The target is a fibronectin type-III domain-containing protein from the fish group Percomorphaceae, and the sequence used here may be just one domain of it.

Target sequence: DSGGHKTYFYYSIVMDPIENVKPKDSTTMIVEFTPSTGASEYIVRVQNNDGFFREDTVLMSPAEIENLTPFTSYSFSIMAVNSGGRSQPSLSVTGKTGTVMQ

The site combines strands and loops. One part runs from the target's Pro35 to Tyr42, and the other from Thr57 to Glu66, with the hydrophobic pair Leu59 and Met60 along the way. The binder is a 66-residue minibinder that meets this surface with its N-terminal loop, first helix and third helix.

Starting design: SLTPAESLQAFVNAYTKAGKEERDELLKGFVPVIKGFSKDIQKLAYKEIKREFPDAPLDLEELQKN

Predicted starting complex, target first:
């Protein structure tokens, strides 16, 4: 975003890359990221190729992203939030939820 | 001057290292800080604390009463 530049104010344009995504179980992914100084909270953006889209607000790393579909690949990116708004999203990282055992 | 995310991180770091009596004092001191957050952030902080420390004596309804 260009207008944001005097605005400035502001926040880094892009978060550092997500360090890792890994399944906790069949419905929850763990997202590991490096916190950004000055962020009030973070937004994890979750998407897949079928048009799924969700944003979850989290406060700390690692983040647990719950209520996902088992055995399903999702793309994760993260934004930091401060009084000036949201950062640009990080580069996306793909991860897959676990299977339902039995 | 710390943000909600920074305050929570500092609390969790201190609480992890603390003994039982110190934990009670840390939590008592942090409750007013949490009460200053928005309701949505209070809920997130509560979830994070309970995930890390299931036995922490913290009650979401009491945190959100004003």
């Amino acid at each position: 975003d260009s207008g944001g530049h005097k605005t400035y104010f502001y926040y880094s344009i892009v978060m550092d890359p997500i360090e890792n995504v890994k399944p906790k179980d069949s419905t929850t992914m763990i997202v590991e990221f490096t916190p950004s100084t000055g962020a009030s909270e973070y937004i994890v953006r979750v998407q897949n190729n079928d048009g799924f889209f969700r944003e979850d607000t989290v406060l700390m790393s690692p983040a647990e992203i719950e209520n996902l579909t088992p055995f399903t690949s999702y793309s994760f990116s993260i934004m930091a939030v401060n009084s000036g708004g949201r950062s640009q999203p990080s580069l996306s990282v793909t991860g897959k939820t676990g299977t339902v055992m039995q | 001057s710390l943000t909600p995310a920074e305050s929570l991180q500092a609390f969790v770091n201190a609480y992890t290292k603390a003994g039982k009596e110190e934990r009670d004092e840390l939590l008592k001191g942090f409750v007013p800080v949490i009460k200053g957050f928005s309701k949505d952030i209070q809920k997130l902080a509560y979830k994070e604390i309970k995930r890390e420390f299931p036995d922490a004596p913290l009650d979401l309804e009491e945190l959100q009463k004003n």

All structures and binding effects here are computed by a model, and none is measured. Each design is made from the best one so far, which I call the parent, and is judged against it.

The first design changes the binder's Leu44 to Asp. This leucine sits in helix 3 and rests against the target's Thr57 and Leu59. The variant shows far poorer predicted binding, and the model cannot place it on the target with confidence. A likely reason is that a short, charged side chain gives up water to sit beside Leu59 and gets little in return.

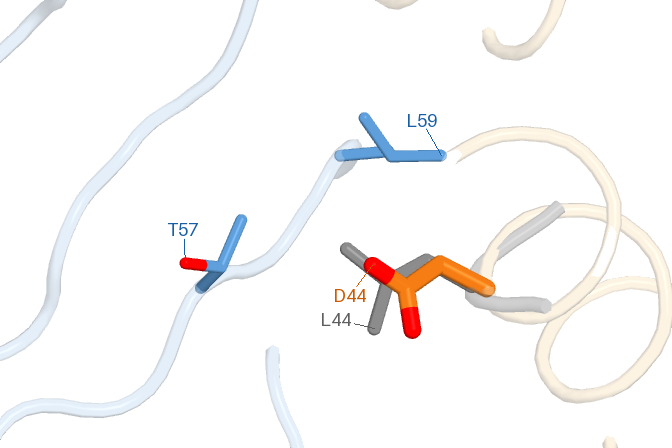
Leu44 to Asp beside the target's Thr57 and Leu59, with the old side chain in gray, the new one in orange and target residues in blue. These views use one predicted model apiece and draw its polar contacts as dashes; the text goes by what most predictions agree on, which may be fewer bonds.

Next the same Leu44 goes to Ser, a small, neutral replacement for the contact with Thr57 and Leu59. The computed binding call is a loss. Serine still touches Leu59 and hydrogen bonds to the backbone of Thr57, but that apparently does not repay the missing hydrophobic surface.

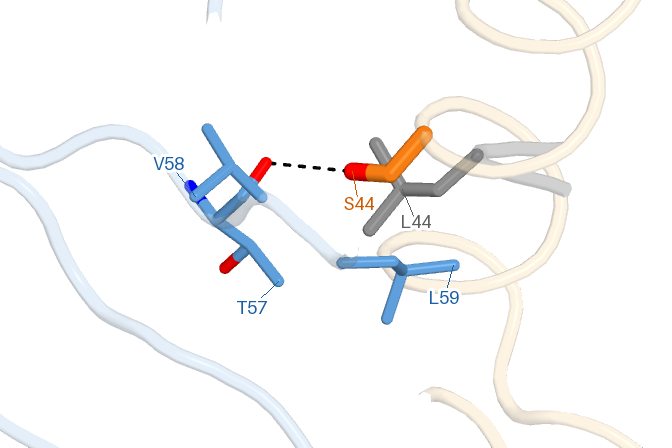
Leu44 to Ser, with the target's Thr57, Val58 and Leu59.

Now Glu6 to Arg is paired with Leu44 to Trp. The binder's Glu6, in helix 1, hydrogen bonds to the backbone of the target's Gly38, while Leu44 covers Thr57 and Leu59. The thing to know about this pair is that it is predicted to weaken the interaction greatly, leaving no reliable bound arrangement. Arginine may be unable to replace the backbone bond, or tryptophan may be too bulky. This design cannot separate the two.

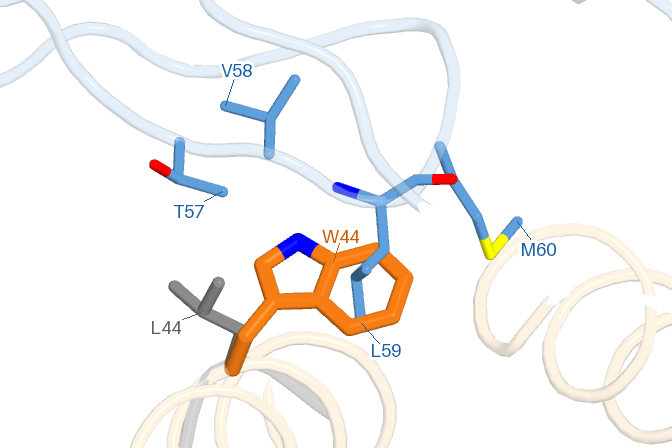
Leu44 to Trp, laid onto the parent's pose, with the target's Thr57 through Met60.

Two changes in helix 1 follow, Ala5 to Lys and Leu8 to Ile. Ala5 makes a backbone-to-backbone hydrogen bond with the target's Ser40, and Leu8 lies against Leu59 and Met60. Compared with the parent, the pair produces much looser modelled binding, with no trustworthy placement. Lysine could crowd a spot where the two backbones meet, and beta-branched isoleucine could fit the helix and the hydrophobic patch less well. Either or both may be responsible.

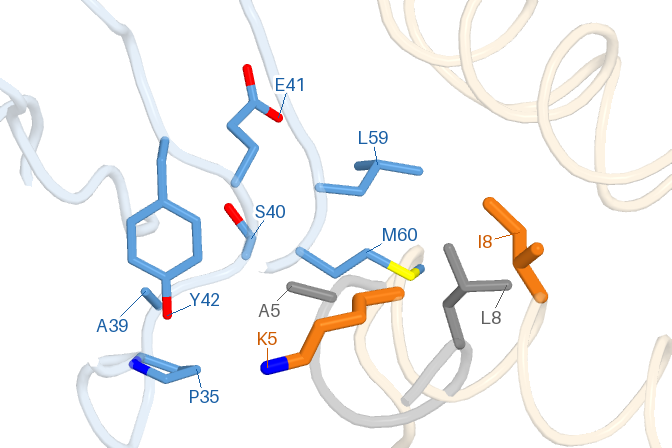
Ala5 to Lys and Leu8 to Ile, near the target's Ser40, Tyr42, Leu59 and Met60.

Another helix 1 design combines Glu6 to Leu with Gln9 to Ile. Glu6 has its bond to the target's Gly38, whereas Gln9 only grazes Met60. The predicted interface is plausibly far less stable, and the model settles on no convincing complex. Neither new side chain can hydrogen bond, so losing the link to Gly38 is a reasonable suspect, though position 9 may contribute too.

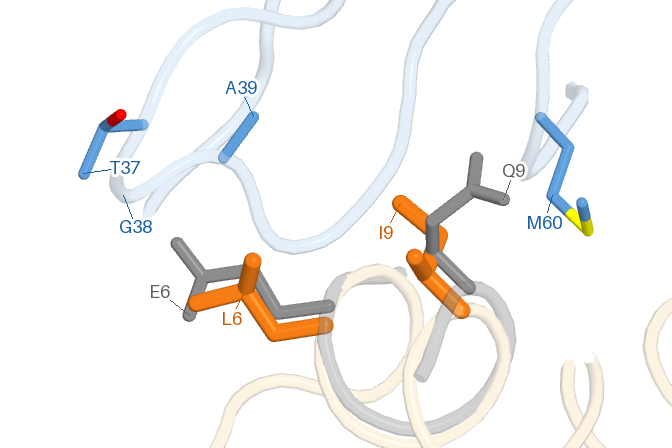
Glu6 to Leu and Gln9 to Ile, with the target's Thr37, Gly38, Ala39 and Met60.

Then comes Pro4 to Gly, at the start of helix 1, where the proline leans on the target's Ser40. The computed effect is strongly unfavorable for binding. Glycine hardly reaches Ser40, although the binder's Ala5 now packs there. Besides losing the ring's contact, the change probably loosens the backbone right beside the hydrogen bonds that hold this end of the binder.

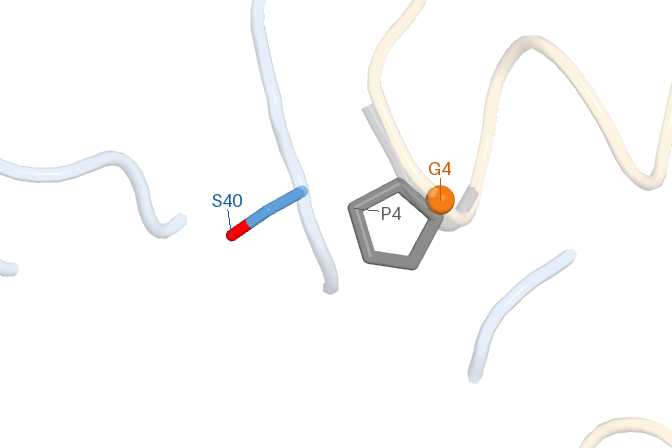
Pro4 to Gly, next to the target's Ser40.

The next design makes Val12 to Ala in helix 1 and Ile41 to Lys in helix 3. Val12 contacts the target's Met60, and Ile41 contacts its Leu59. This variant shows better predicted binding and becomes the parent. Ala12 still touches Met60, while Lys41 keeps the Leu59 contact and forms a salt bridge with the target's Glu41 (the shared number is a coincidence). Elsewhere, the binder's Ala5 gains packing on Ser40, and Gln9 on Pro35 and Met60. Lysine seems to suit a spot between a hydrophobic and an acidic residue, and the smaller alanine may let helix 1 settle closer, but neither change is tested alone.

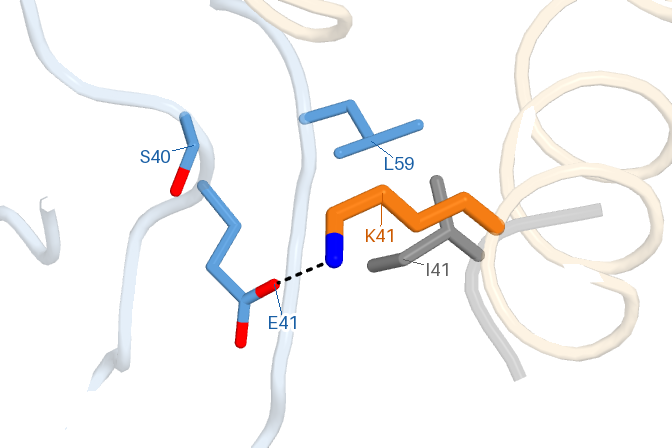
Ile41 to Lys in the binder, with the target's Ser40, Glu41 and Leu59.

In this parent, Glu48 of helix 3 lies against the target's Val58 and Leu59 and hydrogen bonds to the backbone of Leu59 and Met60. For Glu48 to Phe, the predicted binding call is a large loss, and no dependable pose emerges. An aromatic ring cannot make those bonds and is probably hard to fit against the target's backbone.

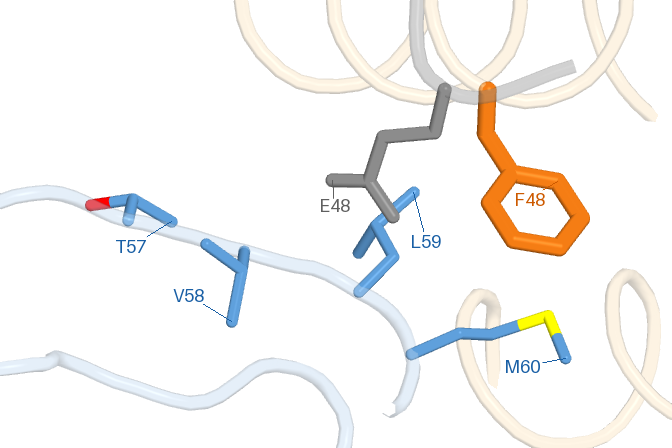
Glu48 to Phe, with the target's Thr57 through Met60.

Ala5 to Arg is then combined with Glu48 to Ile. Besides its backbone bond, Ala5 now nestles against the target's Ser40, Tyr42 and Leu59, and Glu48 holds the backbone of Leu59 and Met60. Together the changes are predicted to weaken the interaction severely, and the binder's position becomes uncertain. Arginine may overfill a small space and isoleucine has no polar group for the backbone, so either could explain it.

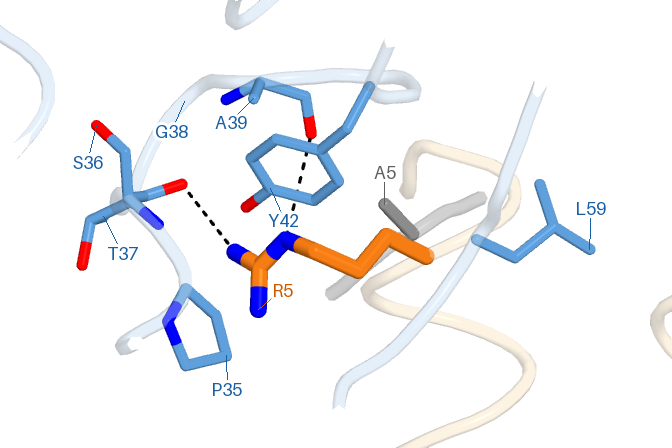
Ala5 to Arg, with the target's Pro35 through Ala39, Tyr42 and Leu59.

Glu48 to Lys reverses the charge on the side chain that bonds to the target's Leu59 and Met60. Against the parent it produces looser computed binding. Lysine touches Met60 and bonds to the backbone of Pro62, but the original bonds are gone. Helix 1 is affected as well, with Ala5 losing Leu59, and Gln9 losing Pro35 and a hydrogen bond to the Ser61 backbone. It appears that a donor-only side chain cannot stand in for one that accepts hydrogen bonds here.

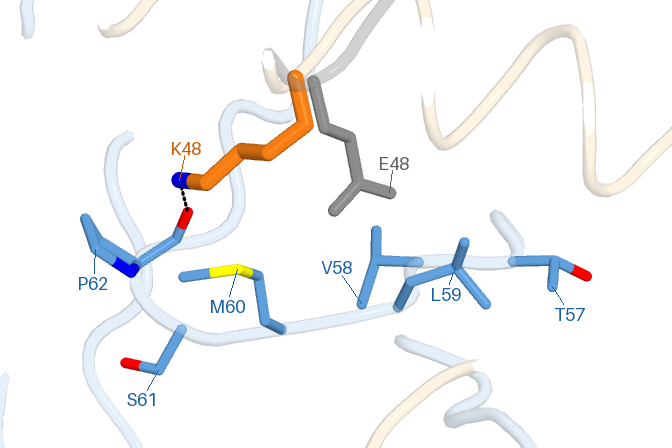
Glu48 to Lys, with the target's Thr57 through Pro62.

Another design pairs Glu48 to Val with Glu52 to Lys. Glu48 supplies the same backbone bonds, and Glu52, a turn further along helix 3, just brushes the target's Met60 and Pro62. The modelled interface is plausibly much less stable. Both new residues contact Met60, but neither bonds to the backbone. The binder also loses packing of Thr3 on Gly38, Ala5 on Leu59 and Gln9 on Pro35. The missing bonds fit the other results at position 48, although Lys52 may add to the damage.

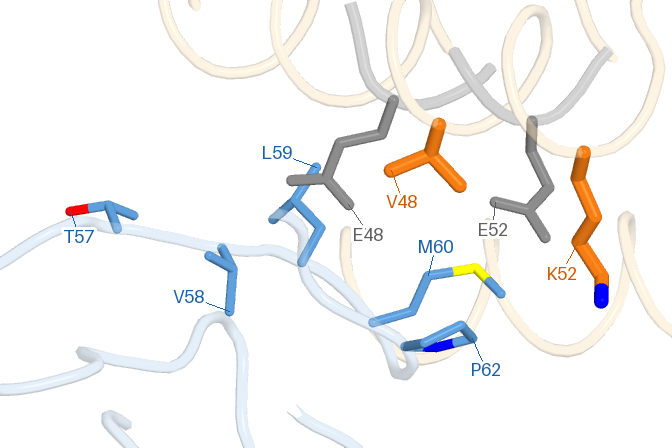
Glu48 to Val and Glu52 to Lys, with the target's Thr57 through Met60 and Pro62.

Back in helix 1, Gln9 goes to Ser. The glutamine lies against the target's Pro35 and Met60 and hydrogen bonds to the backbone of Ser61. The predicted effect is unfavorable for binding. Serine makes only faint contact with Pro35 and Met60, the Ser61 bond disappears, and the binder's Thr3 loses its packing on Gly38. Being polar is apparently not enough without glutamine's reach.

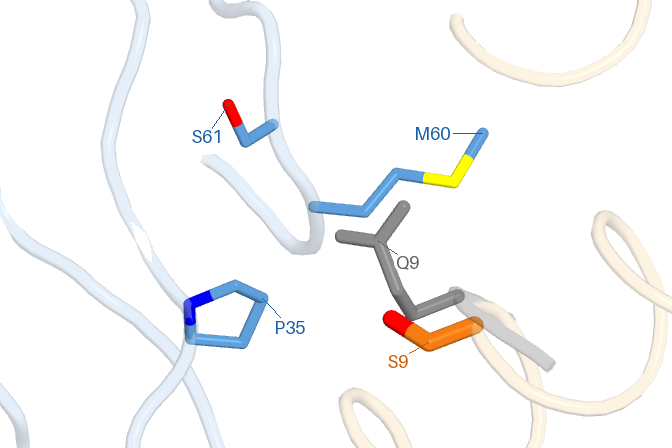
Gln9 to Ser, with the target's Pro35, Met60 and Ser61.

Glu48 to Ala trims the side chain that spans the target's Val58, Leu59 and Met60 down to a methyl group. The variant shows poorer binding in the model, and keeps only a contact with Met60 at this position. Since alanine is unlikely to clash, this suggests that the glutamate's contacts contribute something of their own.

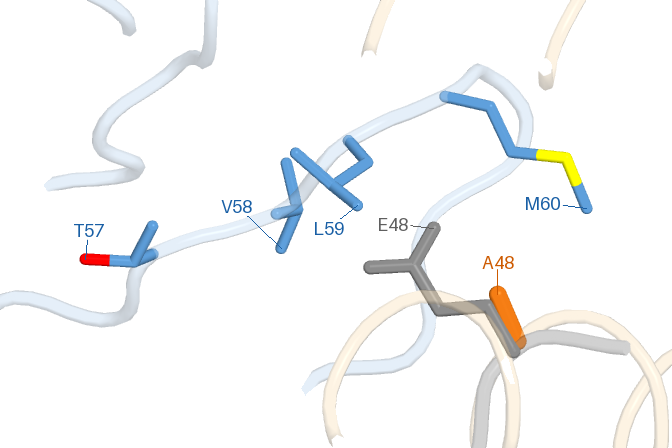
Glu48 to Ala, with the target's Thr57 through Met60.

Arg51 to Asn replaces a helix 3 residue that packs against the target's Glu64 and forms a salt bridge with it. The computed binding call is a gain, and this design becomes the parent. Asparagine keeps touching Glu64 without the salt bridge, and the binder's Glu52 now packs on Pro62. The contacts do not really explain the gain, though a shorter side chain may let this end of the helix sit more comfortably.

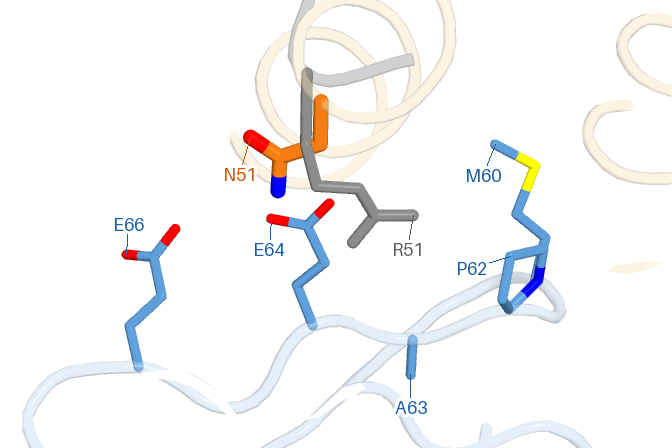
Arg51 to Asn, with the target's Met60, Pro62, Ala63, Glu64 and Glu66.

In the N-terminal loop, Thr3 goes to Met. The threonine touches the target's Ala39 and Ser40 and hydrogen bonds to the backbone of Ala39. This change is expected to weaken the interaction. Methionine keeps both packing contacts but loses the bond, which points to the hydroxyl as the useful part. Threonine just before a helix also often caps it, a job methionine does poorly.

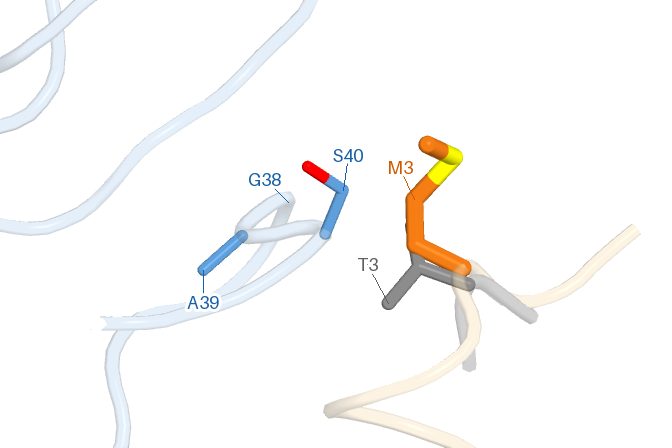
Thr3 to Met, with the target's Gly38, Ala39 and Ser40.

Glu52 to Leu puts a hydrophobic side chain where the glutamate rests on the target's Pro62. Compared with the parent, it produces roughly equivalent predicted binding and is not carried forward. Leucine contacts both Met60 and Pro62, but extra packing at what is probably the rim of the interface seems to count for little.

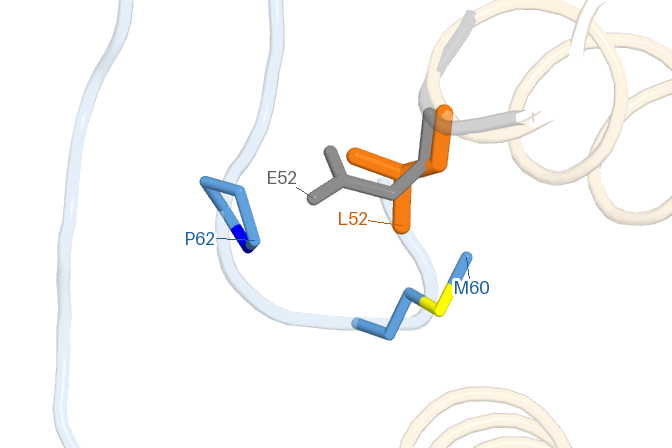
Glu52 to Leu, with the target's Met60 and Pro62.

Glu48 to Gln swaps the carboxylate that bonds to the target's Leu59 and Met60 for an amide of similar shape. The modelled interface is plausibly more stable, and this design becomes the parent. Glutamine keeps both backbone bonds, adds one to Pro62, and packs on Met60 in place of Val58 and Leu59. An amide can both accept and donate hydrogen bonds, so it likely combines what glutamate and lysine each manage here, without burying a charge.

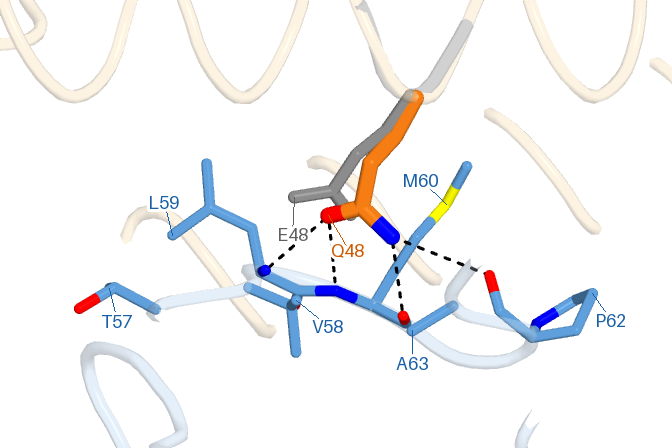
Glu48 to Gln, with the target's Thr57 through Met60, Pro62 and Ala63.

Ala5 to Trp changes the residue that sits among the target's Ser40, Tyr42 and Leu59 and bonds to Ser40 through its backbone. The predicted effect is very unfavorable for binding, and the model finds no credible docked arrangement. Most likely the large ring has no room where the chains come this close, which also fits the paired designs carrying lysine or arginine here.

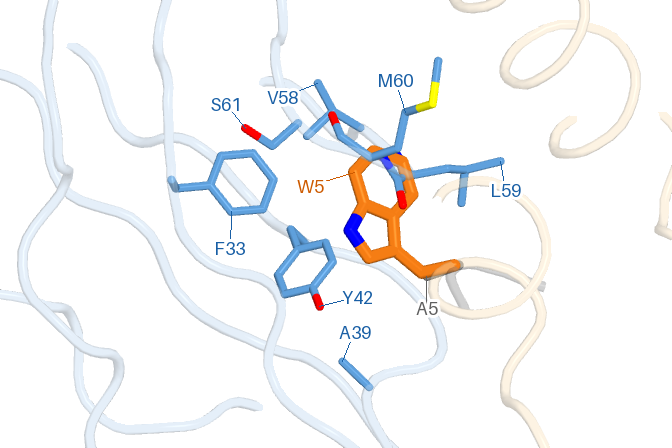
Ala5 to Trp, laid onto the parent's pose, with target residues including Phe33, Ala39, Tyr42, Leu59 and Met60.

The best design overall carries Val12 to Ala, Ile41 to Lys, Arg51 to Asn and Glu48 to Gln. Its predicted binding is far better than that of the starting design, and the model is confident in its interface.

Final design: SLTPAESLQAFANAYTKAGKEERDELLKGFVPVIKGFSKDKQKLAYKQIKNEFPDAPLDLEELQKN

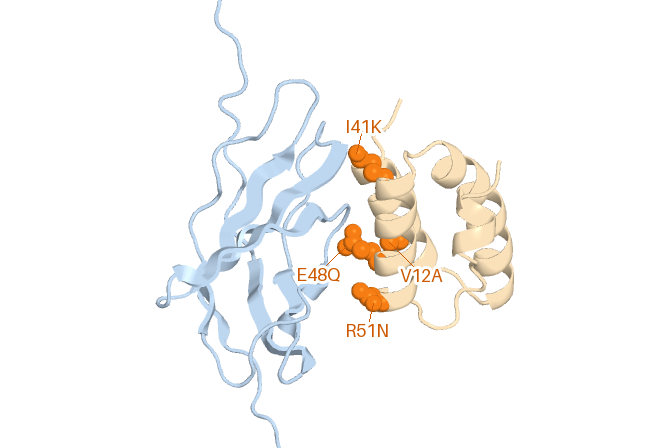
The final complex, with the target in pale blue, the binder in pale orange and the side chains that differ from the start as orange spheres.

For this target, the predictions favor hydrogen bonds to exposed backbone, arranged around hydrophobic packing on Leu59 and Met60. At the binder's N-terminal end, that means a hydroxyl at position 3 for the target's Ala39, rigid proline at 4, and small alanine at 5, where the backbone pairs with Ser40. Glu6 and Leu8 look worth keeping, though they are only changed in combination. Glutamine suits position 9, where it reaches the Ser61 backbone, and is the best residue tried at 48, where it bonds to the backbone of Leu59, Met60 and Pro62.

The predictions also favor leucine at binder position 44, and Ala12 together with Lys41, the latter pairing with the target's Glu41. Asparagine is preferred over arginine at 51 despite the lost salt bridge. The binder's Lys47 pairs with the target's Glu66 but is untested, and position 52 takes glutamate or leucine about equally, even though the glutamate ends up near the like charge of the target's Glu64. What they argue against is bulk at 5, glycine at 4, a short polar or acidic residue at 44, and trading the backbone-binding side chains at 3, 9 or 48 for ones that are hydrophobic or too short to reach.